# Design review: a minibinder for a flavodoxin-like protein

The target is a flavodoxin-like domain-containing protein from Eubacteriales.

Target sequence: MIEKKILVAYFTASEGRVTERVAKNLAAAVSGDIFEIAAKDRYTKADINWVNPLSRCNKEKLGKKDVEIAGKLQNIQDYDLILIGFPVWYGGAPNIINTFLKGYDFSGKKIALFATSGGGGMGRSKEKLQSLLPNARIMGAKLFKIKAGSDEMRAWVEEMQ

Starting binder: SPLRKYIDASIIFYEEYLAYYQRDLKKLKSGADKDDDETKMFIKNTKEDIRKAKKVIKELKAQ

Structure prediction before any mutation:
């Protein structure tokens, strides 16, 4: 019996680390490995204050800046399914997700997106991120509520396989 | 000037973001789980974010 290898890769920036909490629950639910997509320069509360036009997150979004990642996953080729998680920023994925997608060869891999949000949906995240992955397929995208349980998570991941 | 260009770009950006939140609010209010407690919290947060976006746009346009 060949067991599928699943990676849960996630970016989290809020003080409560909400996306991290969801990612860890997801990895436990599906017996996946976990990897933090950590910014080389970690975000502060002021950095993610989107109502300030001069905040780091606003300047990065408007300038379309690539955000450098601290560290490199050495064995990404071992995984059959890669789940990529992020908080929704400006109706989509934070720019650091672009850096992650550009940093590895995902050819032949299945990818699925999950996100957390205080109020907004995922917008056009799937389409925009798919354009960075000409040789891999984003199987789907799911916005998880904070209260999402193990059964919901397992069912979703089964659909992505 | 570089500052004027940044302000003008920011206005466009926040206006797009406001429109996104307004569309998302409509979807949340009409969705099958609109009475769920977490969805009610999302509706409240989205309304507040719409108010904040409108305020930022107004302040930027006054520059």

All structures and binding outcomes here are computed predictions, not measurements.

## 1. Positions 17, 24 and 56

This mutant changes Y to E at position 17, D to N at 24 and V to I at 56. Y17 contacts target W50 and Y90, D24 meets G120 and G121, and V56 touches V51. It is predicted to bind more loosely than the starting design, which remains the baseline. E17 loses W50, N24 drops a hydrogen bond, and I56 shifts to P53. A charge beside the target's aromatic rings may be the main cost.

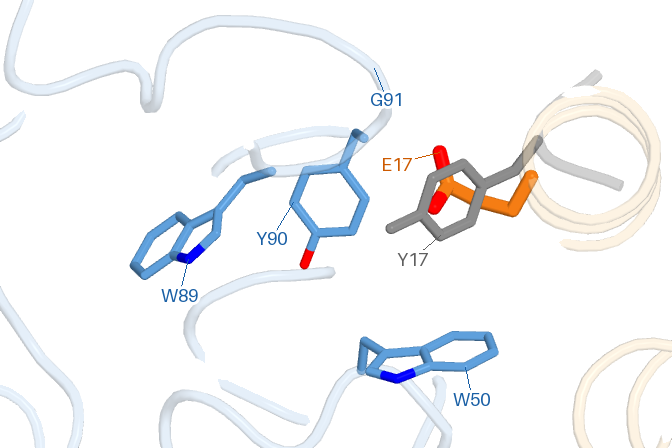
Y to E at position 17 near W50, W89, Y90 and G91, with the old side chain gray, the new one orange and target residues blue. Only one of the repeated predictions is pictured each time, with dashes for its possible hydrogen bonds; a bond that most other predictions lack is treated as absent in the text.

## 2. Positions 13, 36 and 42

F becomes M at positions 13 and 42, and D becomes E at 36. F13 lies against target K61, L62 and Y90, F42 covers G118 and G119, and D36 pairs with K145 and K147. The mutant should bind more avidly, and becomes the baseline. Those contacts persist, and M13 adds N58. Flexible methionines may fit better than rigid rings, though no substitution is isolated.

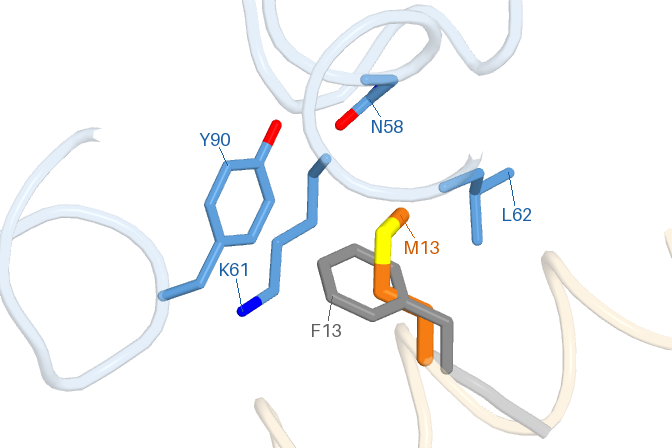
F to M at position 13, with target N58, K61, L62 and Y90.

## 3. Position 36

E to Q at position 36 removes the charge that pairs with target K145 and K147. Predicted binding is about as strong as before, so E36 stays. Q36 hydrogen-bonds to K145, suggesting that a neutral polar group suffices.

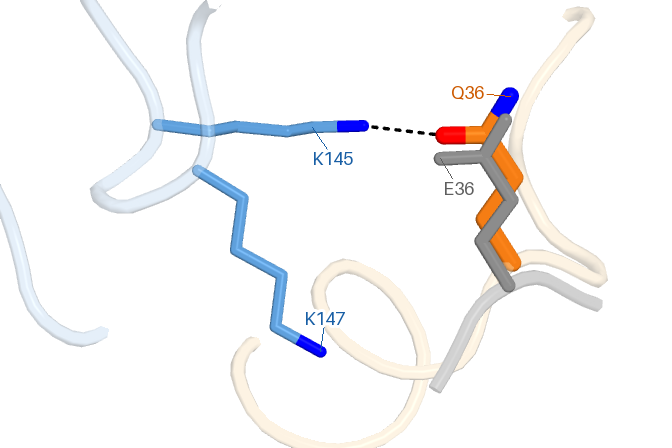
E to Q at position 36, with target K145 and K147.

## 4. Positions 6, 14 and 49

The substitutions are Y to N at position 6, Y to D at 14 and D to E at 49. Both tyrosines pack and hydrogen-bond along the target's W50–L54 loop, and D49 touches W50. The mutant is predicted to be a far looser binder and is dropped. It has no reliable modelled placement, plausibly because small polar groups cannot replace the two rings.

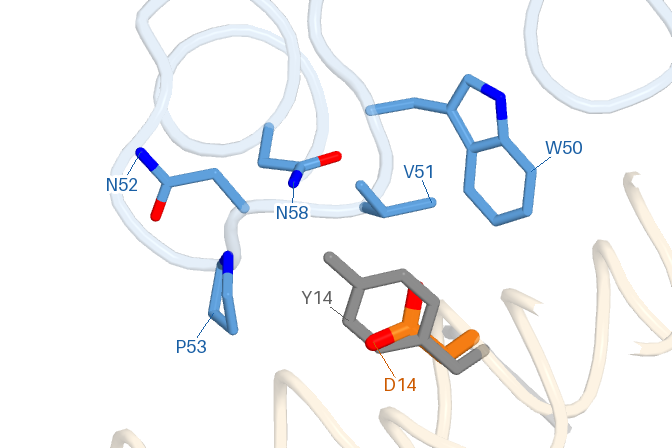
Y to D at position 14, overlaid on the earlier pose, with target W50, V51, N52, P53 and N58.

## 5. Positions 21 and 24

Y becomes F at position 21, and D becomes S at 24. Y21 rests on target W50, while D24 touches G120 and hydrogen-bonds to the G121 backbone. This mutant should bind more avidly and is the new baseline. F21 reaches both W50 and Y90, while S24 only grazes the glycines. A more hydrophobic ring or the removal of a charge could explain the gain.

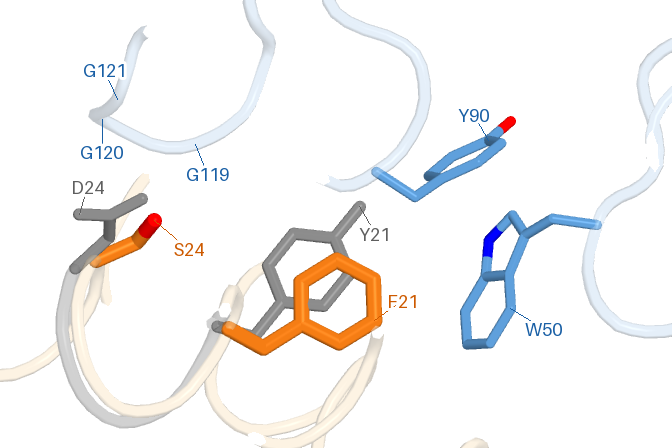
D to S at position 24 and Y to F at 21, with target W50, Y90 and G119–G121.

## 6. Position 40

K to R at position 40 alters a second-helix residue with no lasting target contact. Modelled binding is about as strong as before, and K40 stays. R40 likewise makes no lasting contact.

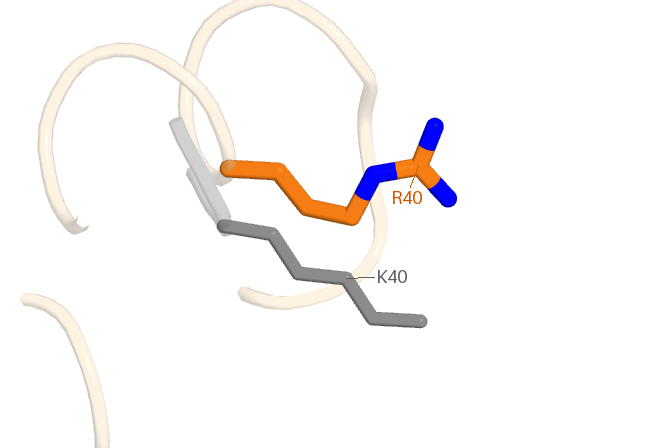
K to R at position 40, with no target residue near enough to draw.

## 7. Position 17

Y to L at position 17 replaces a ring that now touches target W50, K61 and Y90 and hydrogen-bonds to N58. The result is a tighter predicted binder, which becomes the baseline. L17 keeps only W50 and Y90, while binder M13 regains Y90 and V56 and L60 settle on P53. A compact hydrophobe seems to suit this aromatic patch, perhaps letting both helices seat better.

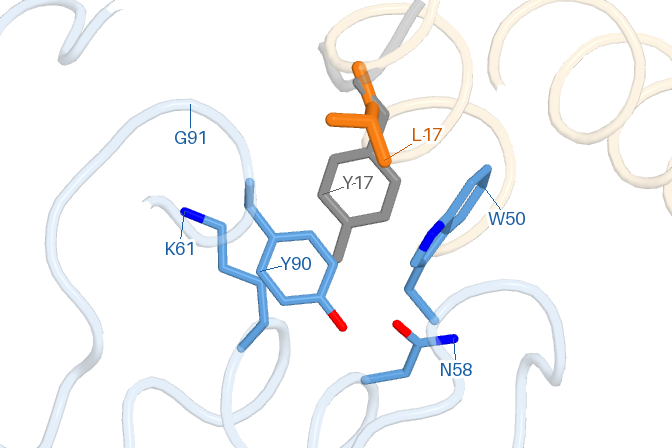
Y to L at position 17, with target W50, N58, K61, Y90 and G91.

## 8. Positions 21 and 38

F becomes V at position 21, and E becomes W at 38. F21 contacts target W50; E38 lies against K145 and hydrogen-bonds to the backbone of I146 and K147. The mutant should bind less avidly and is set aside. V21 falls short of W50, and W38 keeps only K145. Lost ring packing or the bulk of tryptophan may be responsible.

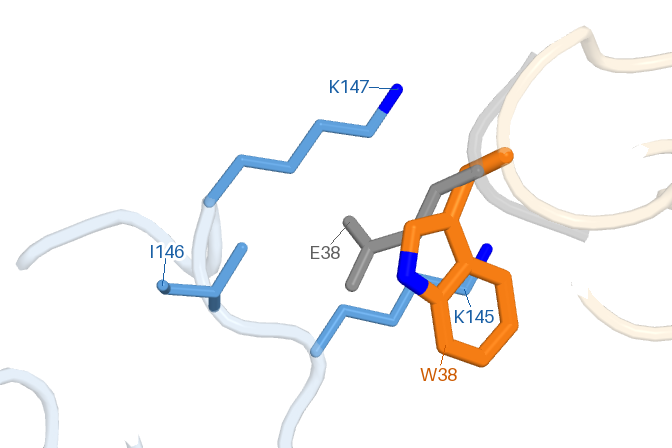
E to W at position 38, with target K145, I146 and K147.

## 9. Position 38

E to L at position 38 removes the same hydrogen-bonding group from beside target K145–K147. Predicted binding is essentially unchanged, and E38 stays. L38 touches only K145, so those backbone bonds appear dispensable and probably do not explain the previous loss.

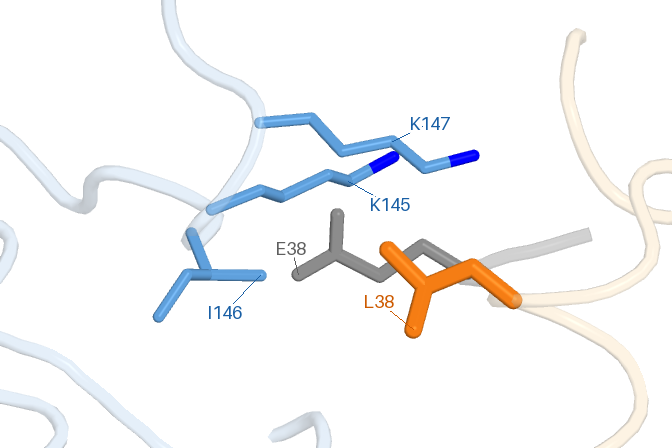
E to L at position 38, with target K145, I146 and K147.

## 10. Positions 9, 28 and 36

The substitutions are A to L at position 9, L to R at 28 and E to D at 36. A9 grazes target L62, L28 touches G119, and E36 pairs with K145. The mutant is predicted to be about as tight as the baseline, which stands. L9 remains marginal, R28 hydrogen-bonds to the G119 and G120 backbone, and D36 reaches K145 and K147. Competition from water may offset these added polar contacts.

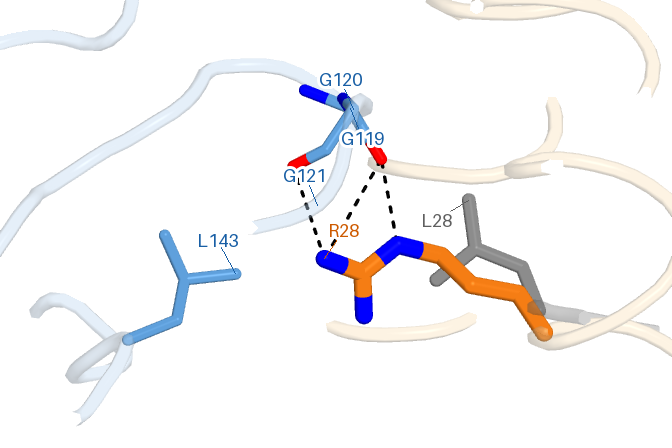
L to R at position 28, with target G119–G121 and L143.

## 11. Positions 20 and 42

Y becomes H at position 20, and M becomes L at 42. Y20 covers target G91, G120 and G121, hydrogen-bonding to the last, and M42 covers G118 and G119. The mutant should bind about as avidly as the baseline, and is not adopted. Both replacements keep the packing, though H20 lacks the hydrogen bond. Covering the exposed glycine backbone seems to be what matters.

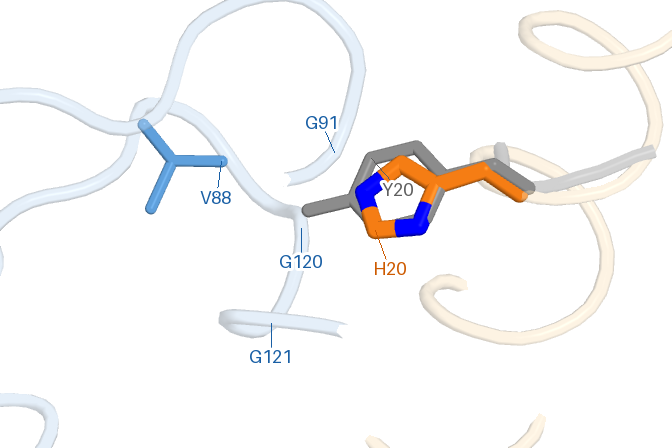
Y to H at position 20, with target V88, G91, G120 and G121.

## 12. Positions 14, 20 and 46

This mutant has Y to L at position 14, Y to T at 20 and T to S at 46. Y14 packs on target W50 and P53 and hydrogen-bonds to W50, V51 and N58. Y20 covers the glycines, and T46 skims G118 and G119. Modelled binding is weaker, so the baseline holds. L14 retains only W50 packing, while T20 and S46 hardly reach the target. Losing either ring could account for the drop.

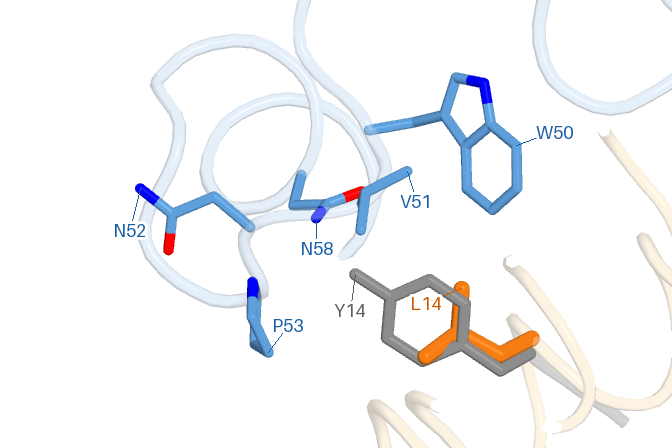
Y to L at position 14, with target W50, V51, N52, P53 and N58.

## 13. Positions 6 and 53

Y becomes R at position 6, and A becomes I at 53. Y6 contacts target P53, L54 and L62 and hydrogen-bonds to the P53 backbone; binder A53 sits against W50. The mutant is a far looser predicted binder and is discarded. R6 finds no stable contact, and I53 still touches W50. Both severe losses so far replace Y6, suggesting an anchor, although I53 may also crowd W50.

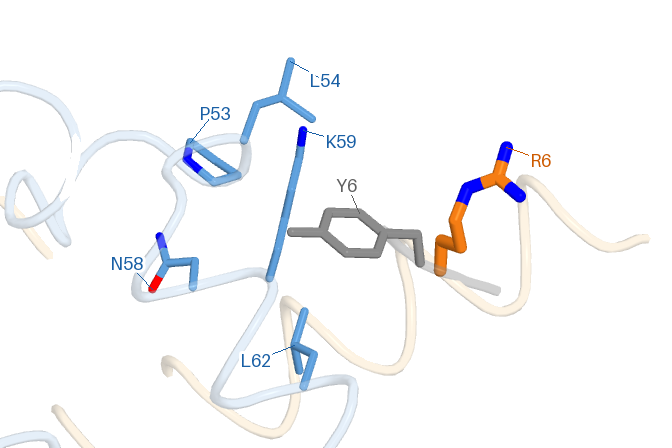
Y to R at position 6, with target P53, L54, N58, K59 and L62.

## 14. Positions 10, 40 and 59

The substitutions are S to A at position 10, K to Q at 40 and E to K at 59. Only S10 approaches the target, brushing L62. The mutant should bind about as avidly as the baseline, which is kept. The new residues are just as peripheral. Binder Y6 loses packing on P53 and L54 but keeps its hydrogen bond, apparently a tolerable shift.

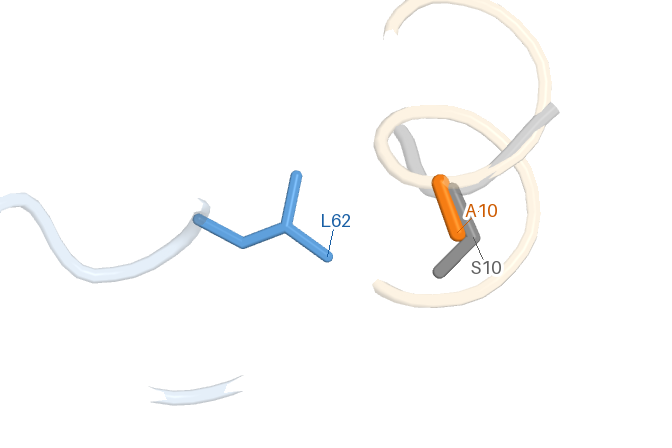
S to A at position 10, with target L62.

## 15. Positions 21, 24 and 33

F becomes S at position 21, S becomes Y at 24, and D becomes W at 33. F21 rests on target W50, S24 skims G119–G121, and D33 forms a salt bridge with K145. Predicted binding is weaker, and the mutant is dropped. S21 loses W50, Y24 gains contacts with G119 and G120, and W33 leans on K145 without a charge pair. As with V21, losing the ring is a plausible cause, though not an isolated one.

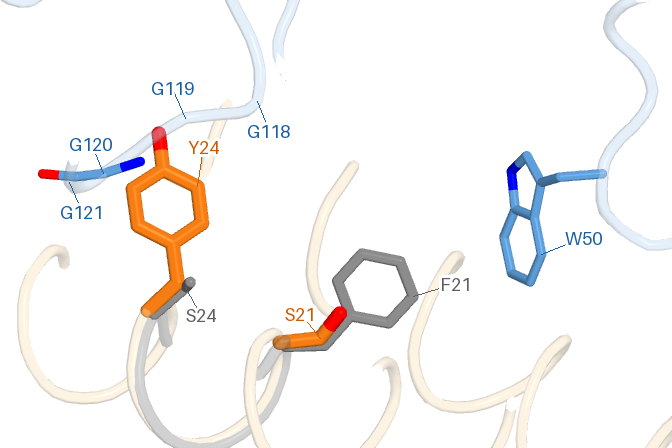
S to Y at position 24 and F to S at 21, with target W50 and G118–G121.

## 16. Positions 10 and 42

S becomes Y at position 10, and M becomes D at 42. S10 brushes target L62, and M42 covers G118 and G119. The mutant is predicted to be a looser binder and is not kept. Y10 takes over the packing and hydrogen bond at P53 from binder Y6, and D42 adds a salt bridge to K145. Displacing Y6, or burying a charge against the glycines, may outweigh these additions.

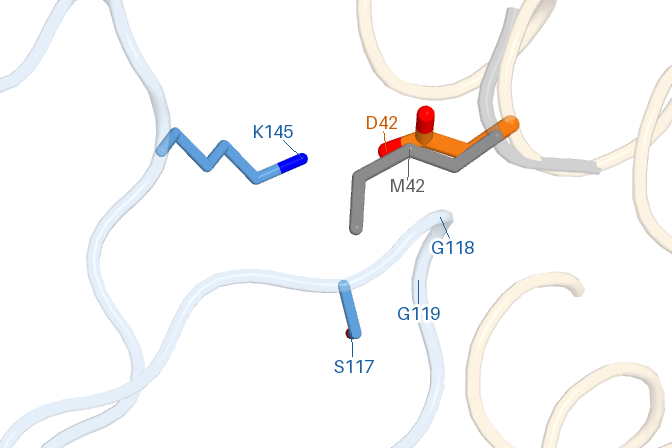
M to D at position 42, with target S117, G118, G119 and K145.

## What this target wants

The best design comes from mutant 7 and is predicted to bind far more strongly than the start. It carries M13, L17, F21, S24, E36 and M42.

Final binder: SPLRKYIDASIIMYEELLAYFQRSLKKLKSGADKDEDETKMMIKNTKEDIRKAKKVIKELKAQ

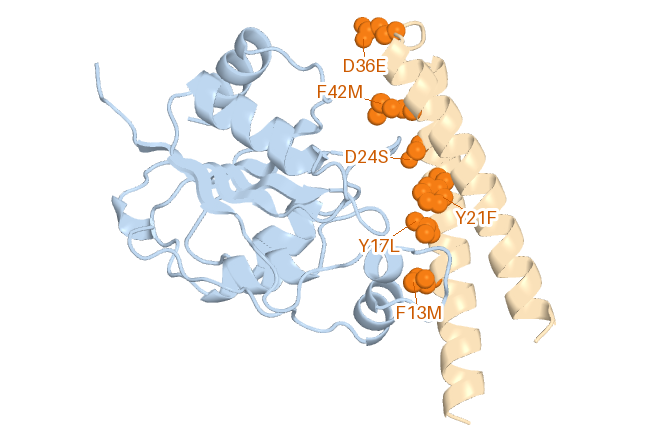
The final complex, with the target pale blue, the binder pale orange and the changed side chains as orange spheres.

The predictions favor tyrosines at binder positions 6 and 14, which combine packing with backbone hydrogen bonds along the target's W50–L54 loop. Around target W50 and Y90 they favor hydrophobic side chains: M at 13, F at 21 and L at 17, the only gain traced to a single substitution. The target's glycine loop appears to prefer a ring at binder position 20, either Y or H, and M or L at 42. Salt bridges from position 36 and hydrogen bonds from 38 look optional.

The predictions argue against replacing Y6 or Y14, crowding Y6 from position 10, shrinking 20 or 21 to a non-aromatic residue, and placing acids at 17 or 42. Each of these warnings rests on mutants with several substitutions, so the blame is inferred.